Substitutions in a minibinder against a Herpetosiphon flavodoxin-like protein

The target is a flavodoxin-like domain-containing protein from Herpetosiphon, and the sequence used may cover just one of its domains.

Target sequence: MIAVYHLNAGSTGIEVRILAEAIRSARNLTWAATPAHADIFVLTGPIPLLLRPALMNVWRDFIVDRAPLIALGRASIDGHPFGRGGLAELPEIQVAAKIDGDPPTVTAIQAGIVQALNARTAKH

The site combines a strand segment and adjoining loop, from Tyr5 to Gly10, with a largely helical stretch from Pro48 to Ile63. Pro35 and Phe41 add nonpolar surface, while Asn8, Asn57 and Asp61 offer polar partners. The binder is a 72-residue miniprotein that meets this site mainly through its second and third helices.

Starting binder sequence: SSELEEEAEAVLSEVMDEVIEEAEENGYEVSESSKESMRKIKESIVELVETQGDIEFGKEIARDFLPFKVDQ

Modelled complex:
Amino acid sequence: MIAVYHLNAGSTGIEVRILAEAIRSARNLTWAATPAHADIFVLTGPIPLLLRPALMNVWRDFIVDRAPLIALGRASIDGHPFGRGGLAELPEIQVAAKIDGDPPTVTAIQAGIVQALNARTAKH
Amino acid sequence: SSELEEEAEAVLSEVMDEVIEEAEENGYEVSESSKESMRKIKESIVELVETQGDIEFGKEIARDFLPFKVDQ
């Protein structure tokens, strides 16, 4: 079982609903109840300016050395449609996969999760 | 507004208390250092709620981010 922890950074909810369907449709995916149980982190939303310090804190103190982080949807990648934001403005954060789409598809989400996990494993 | 700020502070403090309670139910003691880290994140979220006027969004963010600060 691969445990997924979702971080909402301003999503209107469509990405998380499709993420939930991707998890339900895969036999090897489940929700992580806590960050400590997560095998993978999935971020959605444009990351409002006032949320950036909190995100950088949890990245530096927890995520960077424990599990891959995925950007789900265009808003989390580059702040679309707001003209700025997303992980493109936070280059310290190493994004293991970028799952494009507005909205992304179930298949794209599952492929992005596999890509992120393979990248972590290949470093050993 | 000051009314929105007061409501956001109360609601997000309640979410923080719920996160602490759940951690304690799972056998963790939440240190004062962890609580101070949680308060800093909470205050950022209060300010975000004041700017955007969306308390329910603030609650969702707090539930996602505050558990990172529970002592491991």

All structures and binding effects described here are computed, not measured. Each design is made from the current lead and compared with it, beginning with the starting sequence. Substitutions are always in the binder.

1. Asp64Asn with Lys69Tyr is predicted to impair binding greatly. Asn64 keeps hydrogen bonds to the target's Tyr5 and Asn8 but loses contact with Leu7. Tyr69 rests against target Phe62, giving up the lysine's hydrogen bond to Asn57 and salt bridge with Asp61. Losing that polar anchorage may be costly, although the two substitutions cannot be separated here.

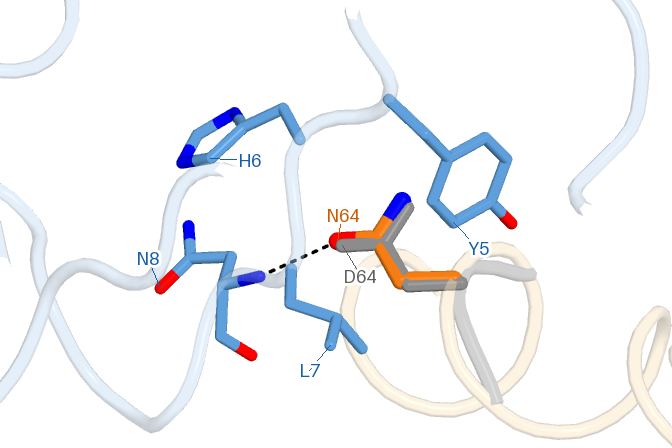
Asp64Asn beside target Tyr5, His6, Leu7 and Asn8, with the old side chain gray, the new one orange and target residues blue. Each close-up shows one of several predicted models, with close polar atoms joined by dashes; the discussion ignores those that don't recur across predictions.

2. The design carrying Leu48Val and Asp64Gln is predicted to bind far more weakly, and no reliable bound arrangement emerges. In the lead, Leu48 touches the target's Pro48 and Leu50, and Asp64 bonds to its backbone at Asn8. Valine has less reach and glutamine more, so either could upset the fit.

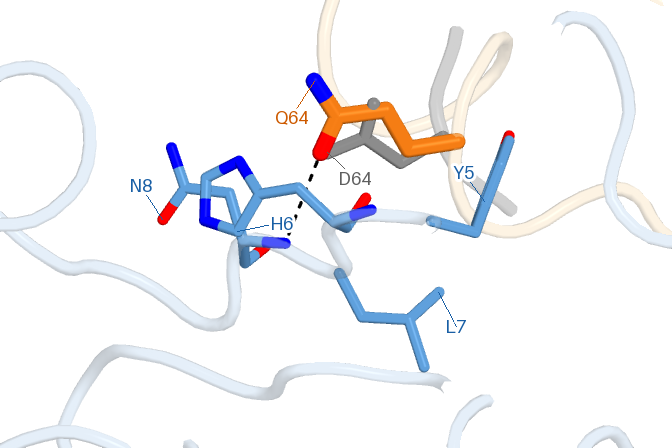
Asp64Gln with target residues Tyr5 through Asn8.

3. Combining Asp64Asn with Phe65Tyr is predicted to improve binding. Asn64 adds hydrogen bonds to the target's Tyr5 and the His6 backbone, plausibly because an amide can donate as well as accept. Tyr65 retains the phenylalanine's contacts with target Leu7, Leu51, Ala54 and Leu55, and gains a hydrogen bond to the Asn8 backbone. Nearby, binder Ile41 moves from target Ala54 to Asn57. The pair becomes the current lead, with the credit shared.

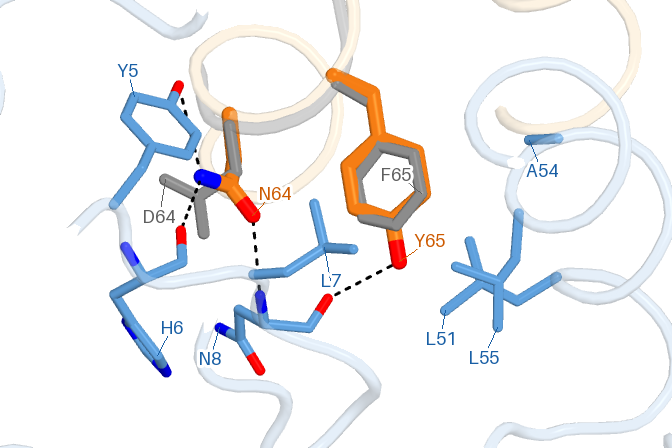
Phe65Tyr and Asp64Asn among target Tyr5 through Asn8, Leu51, Ala54 and Leu55.

4. Ile41Ala together with Asp71Pro is computed to be highly unfavorable, leaving the binder without a dependable placement. Alanine removes most of the side chain that lay against target Asn57. Proline restricts the binder's tail, where Asp71 touched target Ala36 and bonded to its backbone. Either change could be responsible.

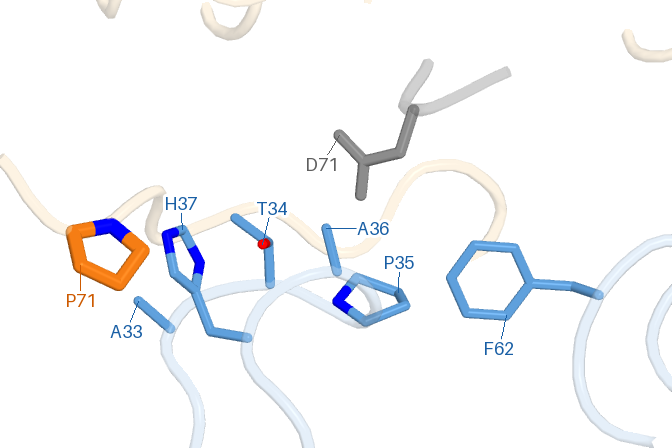
Asp71Pro, overlaid on the lead's pose, near target Thr34, Pro35, Ala36 and Phe62.

5. With Glu47Leu and Asp71Thr, the binder is predicted to bind more tightly. Position 47 still contacts target Leu50, now with a nonpolar side chain that should suit it better than a charged one. Thr71 abandons target Ala36 and only grazes Phe62, so the Ala36 hydrogen bond appears dispensable. Neither substitution is tested alone, and both pass into the current lead.

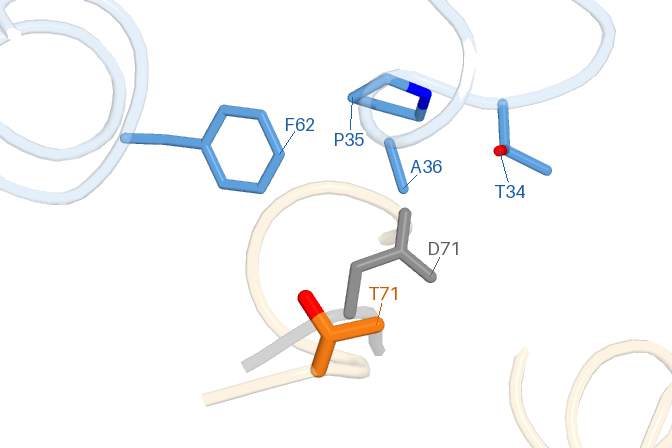
Asp71Thr near target Thr34, Pro35, Ala36 and Phe62.

6. Ile41Tyr plus Tyr65Asp is predicted to bind much worse, and the complex cannot be modelled with confidence. Aspartate replaces a ring nestled among the target's Leu7, Leu51, Ala54, Leu55 and Val58 with a short, charged group, probably a poor exchange in such oily surroundings. Tyrosine at 41 may also crowd target Asn57.

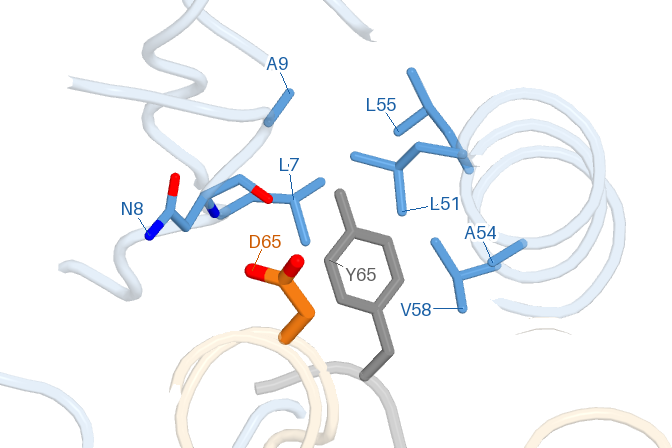
Tyr65Asp, superimposed on the lead's pose, with target Leu7, Asn8, Leu51, Ala54, Leu55 and Val58.

7. Lys69Tyr with Gln72Asn leaves predicted binding about the same. Tyr69 loses the salt bridge but forms hydrogen bonds to the target's Asp61 and the Asn57 backbone, and lies against Val58. Unlike in design 1, it keeps both of the lysine's partners, which may explain the tolerance. Asn72, like the glutamine, only brushes the target. The lead is unchanged.

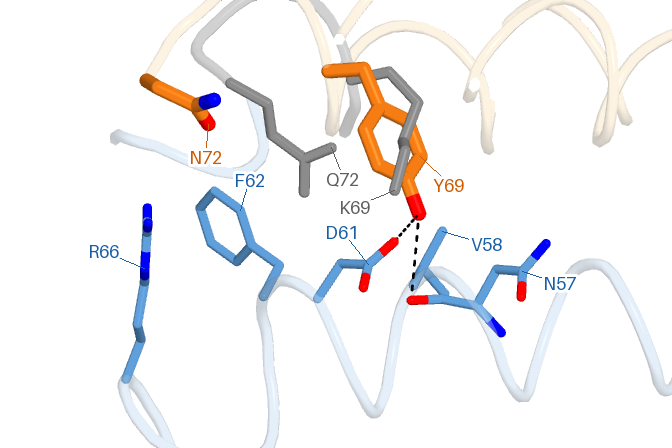
Lys69Tyr and Gln72Asn beside target Asn57, Val58, Asp61, Phe62 and Arg66.

8. Introducing Ser44Asn and Leu48Tyr is predicted to impair binding severely, with no convincing pose found. In the lead, Ser44 skims the target's Leu50 and Pro53, and Leu48 rests on Leu50. Both replacements are larger, so this face of the binder's second helix may lack room for one or both.

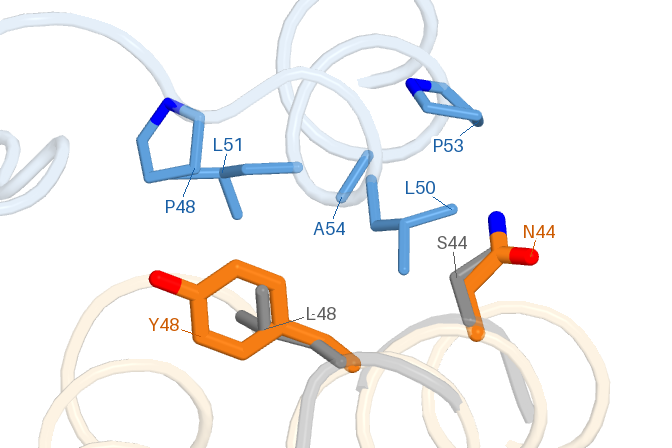
Leu48Tyr and Ser44Asn, placed on the lead's pose, near target Pro48, Leu50, Leu51 and Pro53.

9. The Leu47Trp and Phe68Trp pair is computed to be strongly unfavorable, and its placement is uncertain. In the lead, Phe68 fills a hydrophobic pocket formed by the target's Tyr5, Leu7, Pro35, Phe41, Val58, Phe62 and Ile63. Tryptophan may be too large for it, though the added bulk at 47, beside target Leu50, could also contribute.

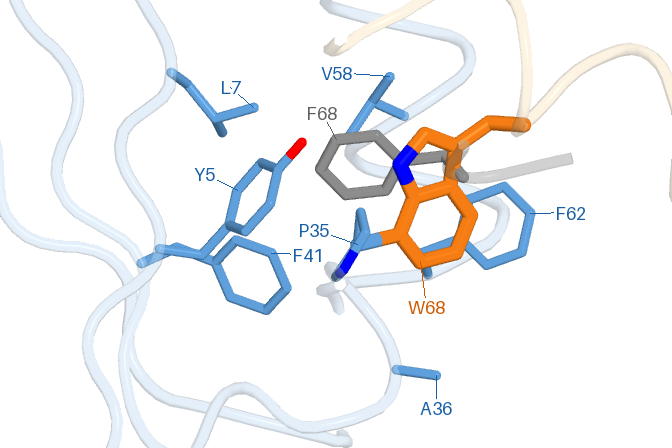
Phe68Trp among target Tyr5, Leu7, Pro35, Phe41, Val58 and Phe62.

10. A design with Ile41Ser and Gln72Tyr is predicted to bind far more weakly and yields no trustworthy complex. Serine, like alanine in design 4, shortens the side chain facing target Asn57. Gln72 only glanced off target Asp61, so it has little contact to lose, but an aromatic ring there might favor a different arrangement.

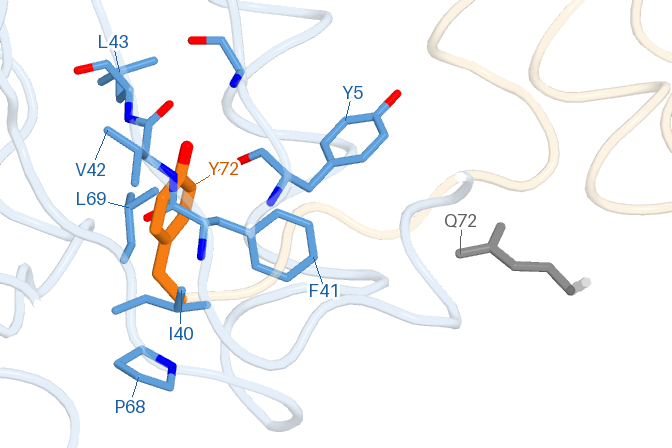
Gln72Tyr, overlaid on the lead's pose, with target Tyr5, Leu7, Phe41 and Leu43 among the residues drawn.

11. Ser37Thr with Lys69Tyr is computed to be roughly neutral. Thr37 makes faint contact with the target's Asn57 and Asp61, where serine had no consistent partner. Tyr69 repeats its interactions from design 7 with target Asn57, Val58 and Asp61. Small contacts elsewhere are both gained and lost, and neither substitution is kept.

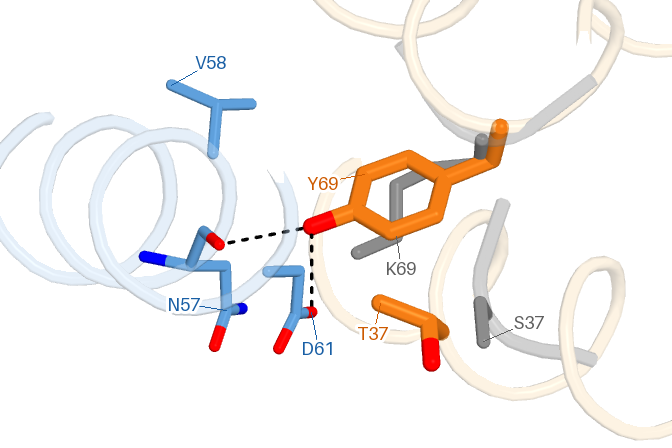
Lys69Tyr and Ser37Thr facing target Asn57, Val58 and Asp61.

12. Thr71Ser and Gln72Val together are predicted to make binding much worse. The original residues only brushed the target's Phe62 and Asp61, and their replacements make no lasting contact. The binder shifts position, and its Ile61 separates from target Leu51. These modest contact changes do not explain so large an effect.

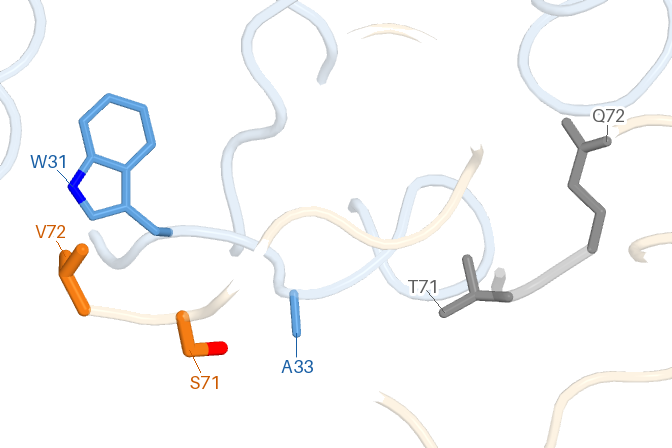
Thr71Ser and Gln72Val near target Trp31 and Ala33, with the earlier binder laid onto the new pose.

13. Pairing Tyr65Ile with Gln72Asn is predicted to impair binding sharply, and no well-defined pose results. Asn72 was tolerated in design 7, which points to position 65. Isoleucine is hydrophobic, but it lacks both the ring that spans the target's Leu7, Leu51 and Leu55 and a hydroxyl to reach the Asn8 backbone. Hydrophobicity alone seems insufficient here.

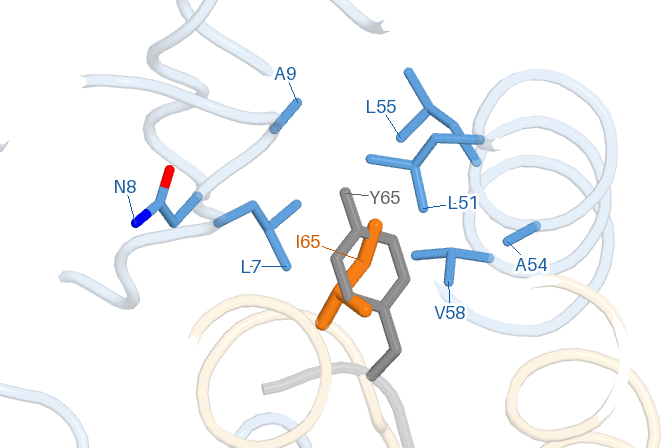
Tyr65Ile with target Leu7, Asn8, Leu51, Ala54, Leu55 and Val58.

14. Leu48Val with Phe68Lys is computed to be very unfavorable, giving no credible bound structure. Lysine would bring a charge into the nonpolar pocket around target Leu7, Phe41 and Phe62, a likely penalty. Valine may reach target Leu50 less well, and it also appears in design 2, so blame cannot rest on the lysine alone.

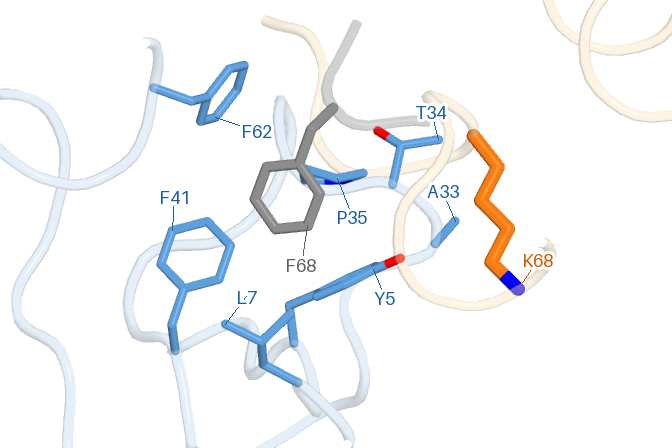
Phe68Lys, set on the lead's pose, beside target Tyr5, Leu7, Pro35, Phe41 and Phe62.

15. The binder bearing Ile41Val and Asn64Tyr is predicted to bind far worse, and its position is unresolved. A bulky ring probably cannot reproduce the compact amide's hydrogen bonds along the target's Tyr5, His6 and Asn8. Valine only trims the side chain against target Asn57, but its share of the loss is unknown.

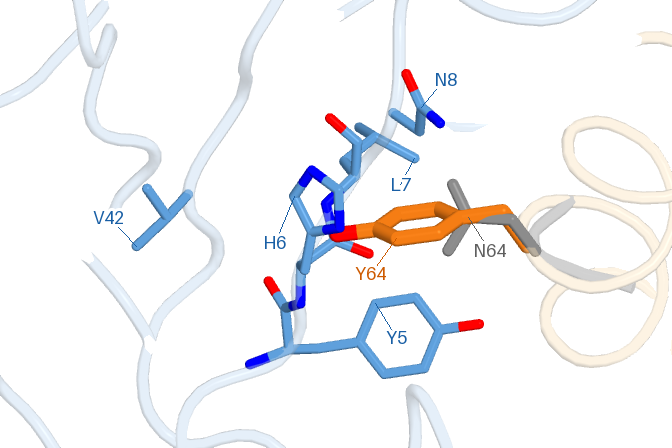
Asn64Tyr, superimposed on the lead's pose, along target Tyr5 through Asn8 and Val42.

16. Phe57Tyr combined with Phe68Arg is predicted to bind much more weakly, again without a reliable pose. Arginine, like lysine, places a charge where Phe68 met the target's hydrophobic pocket, and is the likelier cause. The hydroxyl added to the ring that contacts target Gly10 is not assessed separately.

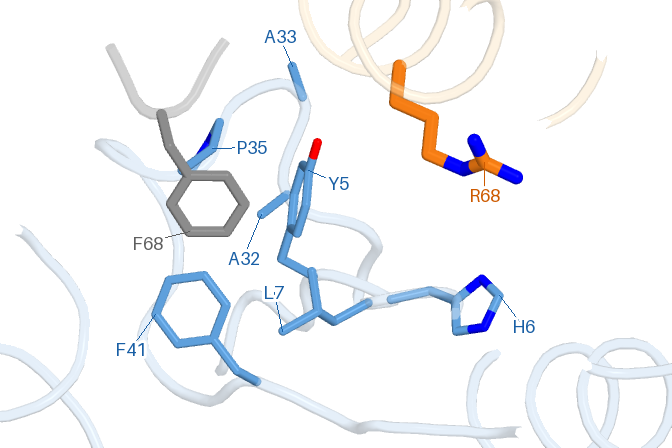
Phe68Arg, overlaid on the lead's pose, near target Tyr5, Leu7, Pro35 and Phe41.

17. Asn64Asp with Lys69Tyr is predicted to impair binding greatly. Asp64 keeps bonds to the target's Tyr5 and Asn8 but loses the extra Tyr5 bond, the His6 bond and contact with Leu7. Tyr69 still bonds to target Asp61, though no longer to Asn57. Since Tyr69 was tolerated alongside Asn64 in designs 7 and 11, the comparison suggests that the amide at 64 matters in this setting.

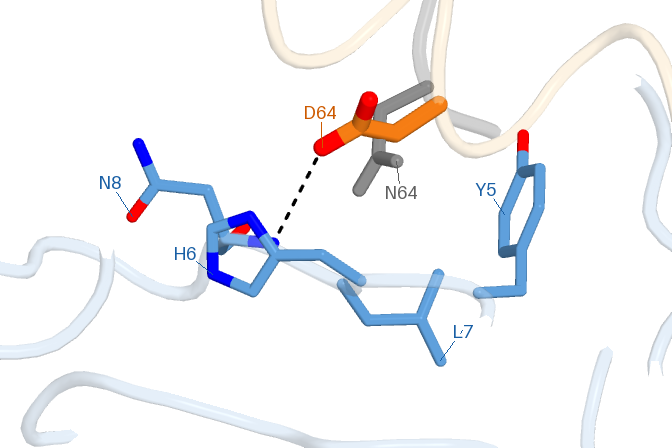
Asn64Asp beside target Tyr5, His6, Leu7 and Asn8.

18. Leu48Ile with Phe68Met produces little change in predicted binding. Ile48 keeps contact with target Leu50 and adds Leu51. Met68 retains the target's Pro35, Val58, Phe62 and Ile63 but no longer reaches Tyr5, Leu7 or Phe41. A flexible nonpolar side chain apparently serves in this pocket, although a gain at 48 could mask a loss at 68. The lead stays as it is.

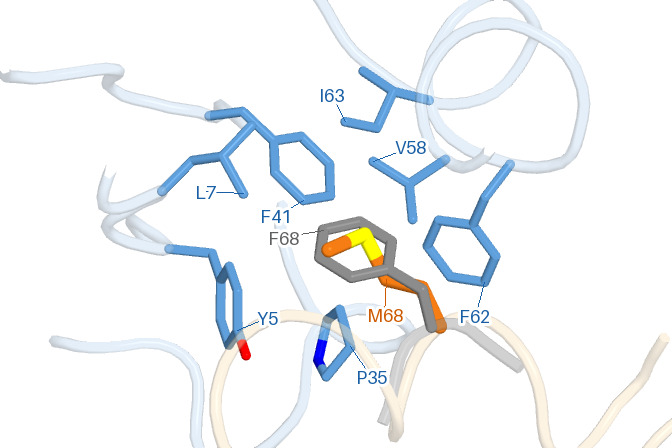
Phe68Met among target Tyr5, Leu7, Pro35, Phe41, Val58, Phe62 and Ile63.

The best design overall is design 5, which carries Glu47Leu, Asp64Asn, Phe65Tyr and Asp71Thr. It is predicted to bind better than the starting binder, and its interface is modelled with confidence.

Final binder sequence: SSELEEEAEAVLSEVMDEVIEEAEENGYEVSESSKESMRKIKESIVLLVETQGDIEFGKEIARNYLPFKVTQ

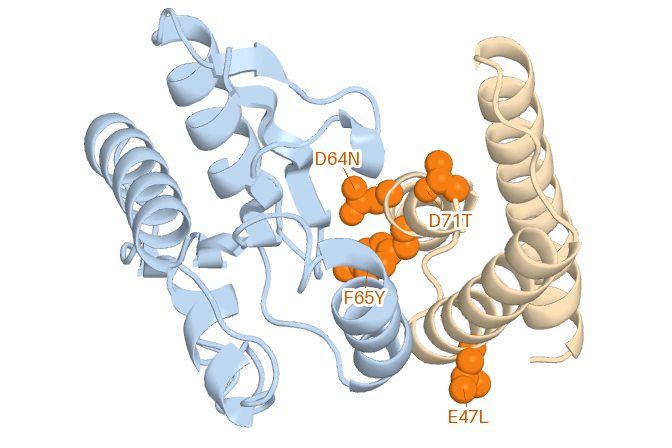
The final complex, with the target pale blue, the binder pale orange and side chains that differ from the start as orange spheres.

The predictions favor an interface centered on the binder's third helix. Position 64 suits a compact amide that hydrogen-bonds along the target's Tyr5 to Asn8 strand. Position 65 suits an aromatic ring, with tyrosine both covering the target's leucine-rich patch and bonding to the Asn8 backbone. Position 68 calls for a nonpolar side chain of moderate size, phenylalanine or possibly methionine. At 69, lysine or tyrosine serves when it engages both target Asn57 and Asp61. Binder Phe57, Glu60, Ile61 and Pro67 supply supporting contacts, though their preferences are largely unexplored.

On the second helix, the predictions favor leucine at 47 and leucine or isoleucine at 48, against target Leu50, with isoleucine retained at 41. They argue against charge or tryptophan at 68, loss of the ring at 65, larger residues at 64, and valine or tyrosine at 48. Even the loosely attached tail at 71 and 72 warrants caution. Because every design changes two positions, these preferences remain inferences from paired substitutions.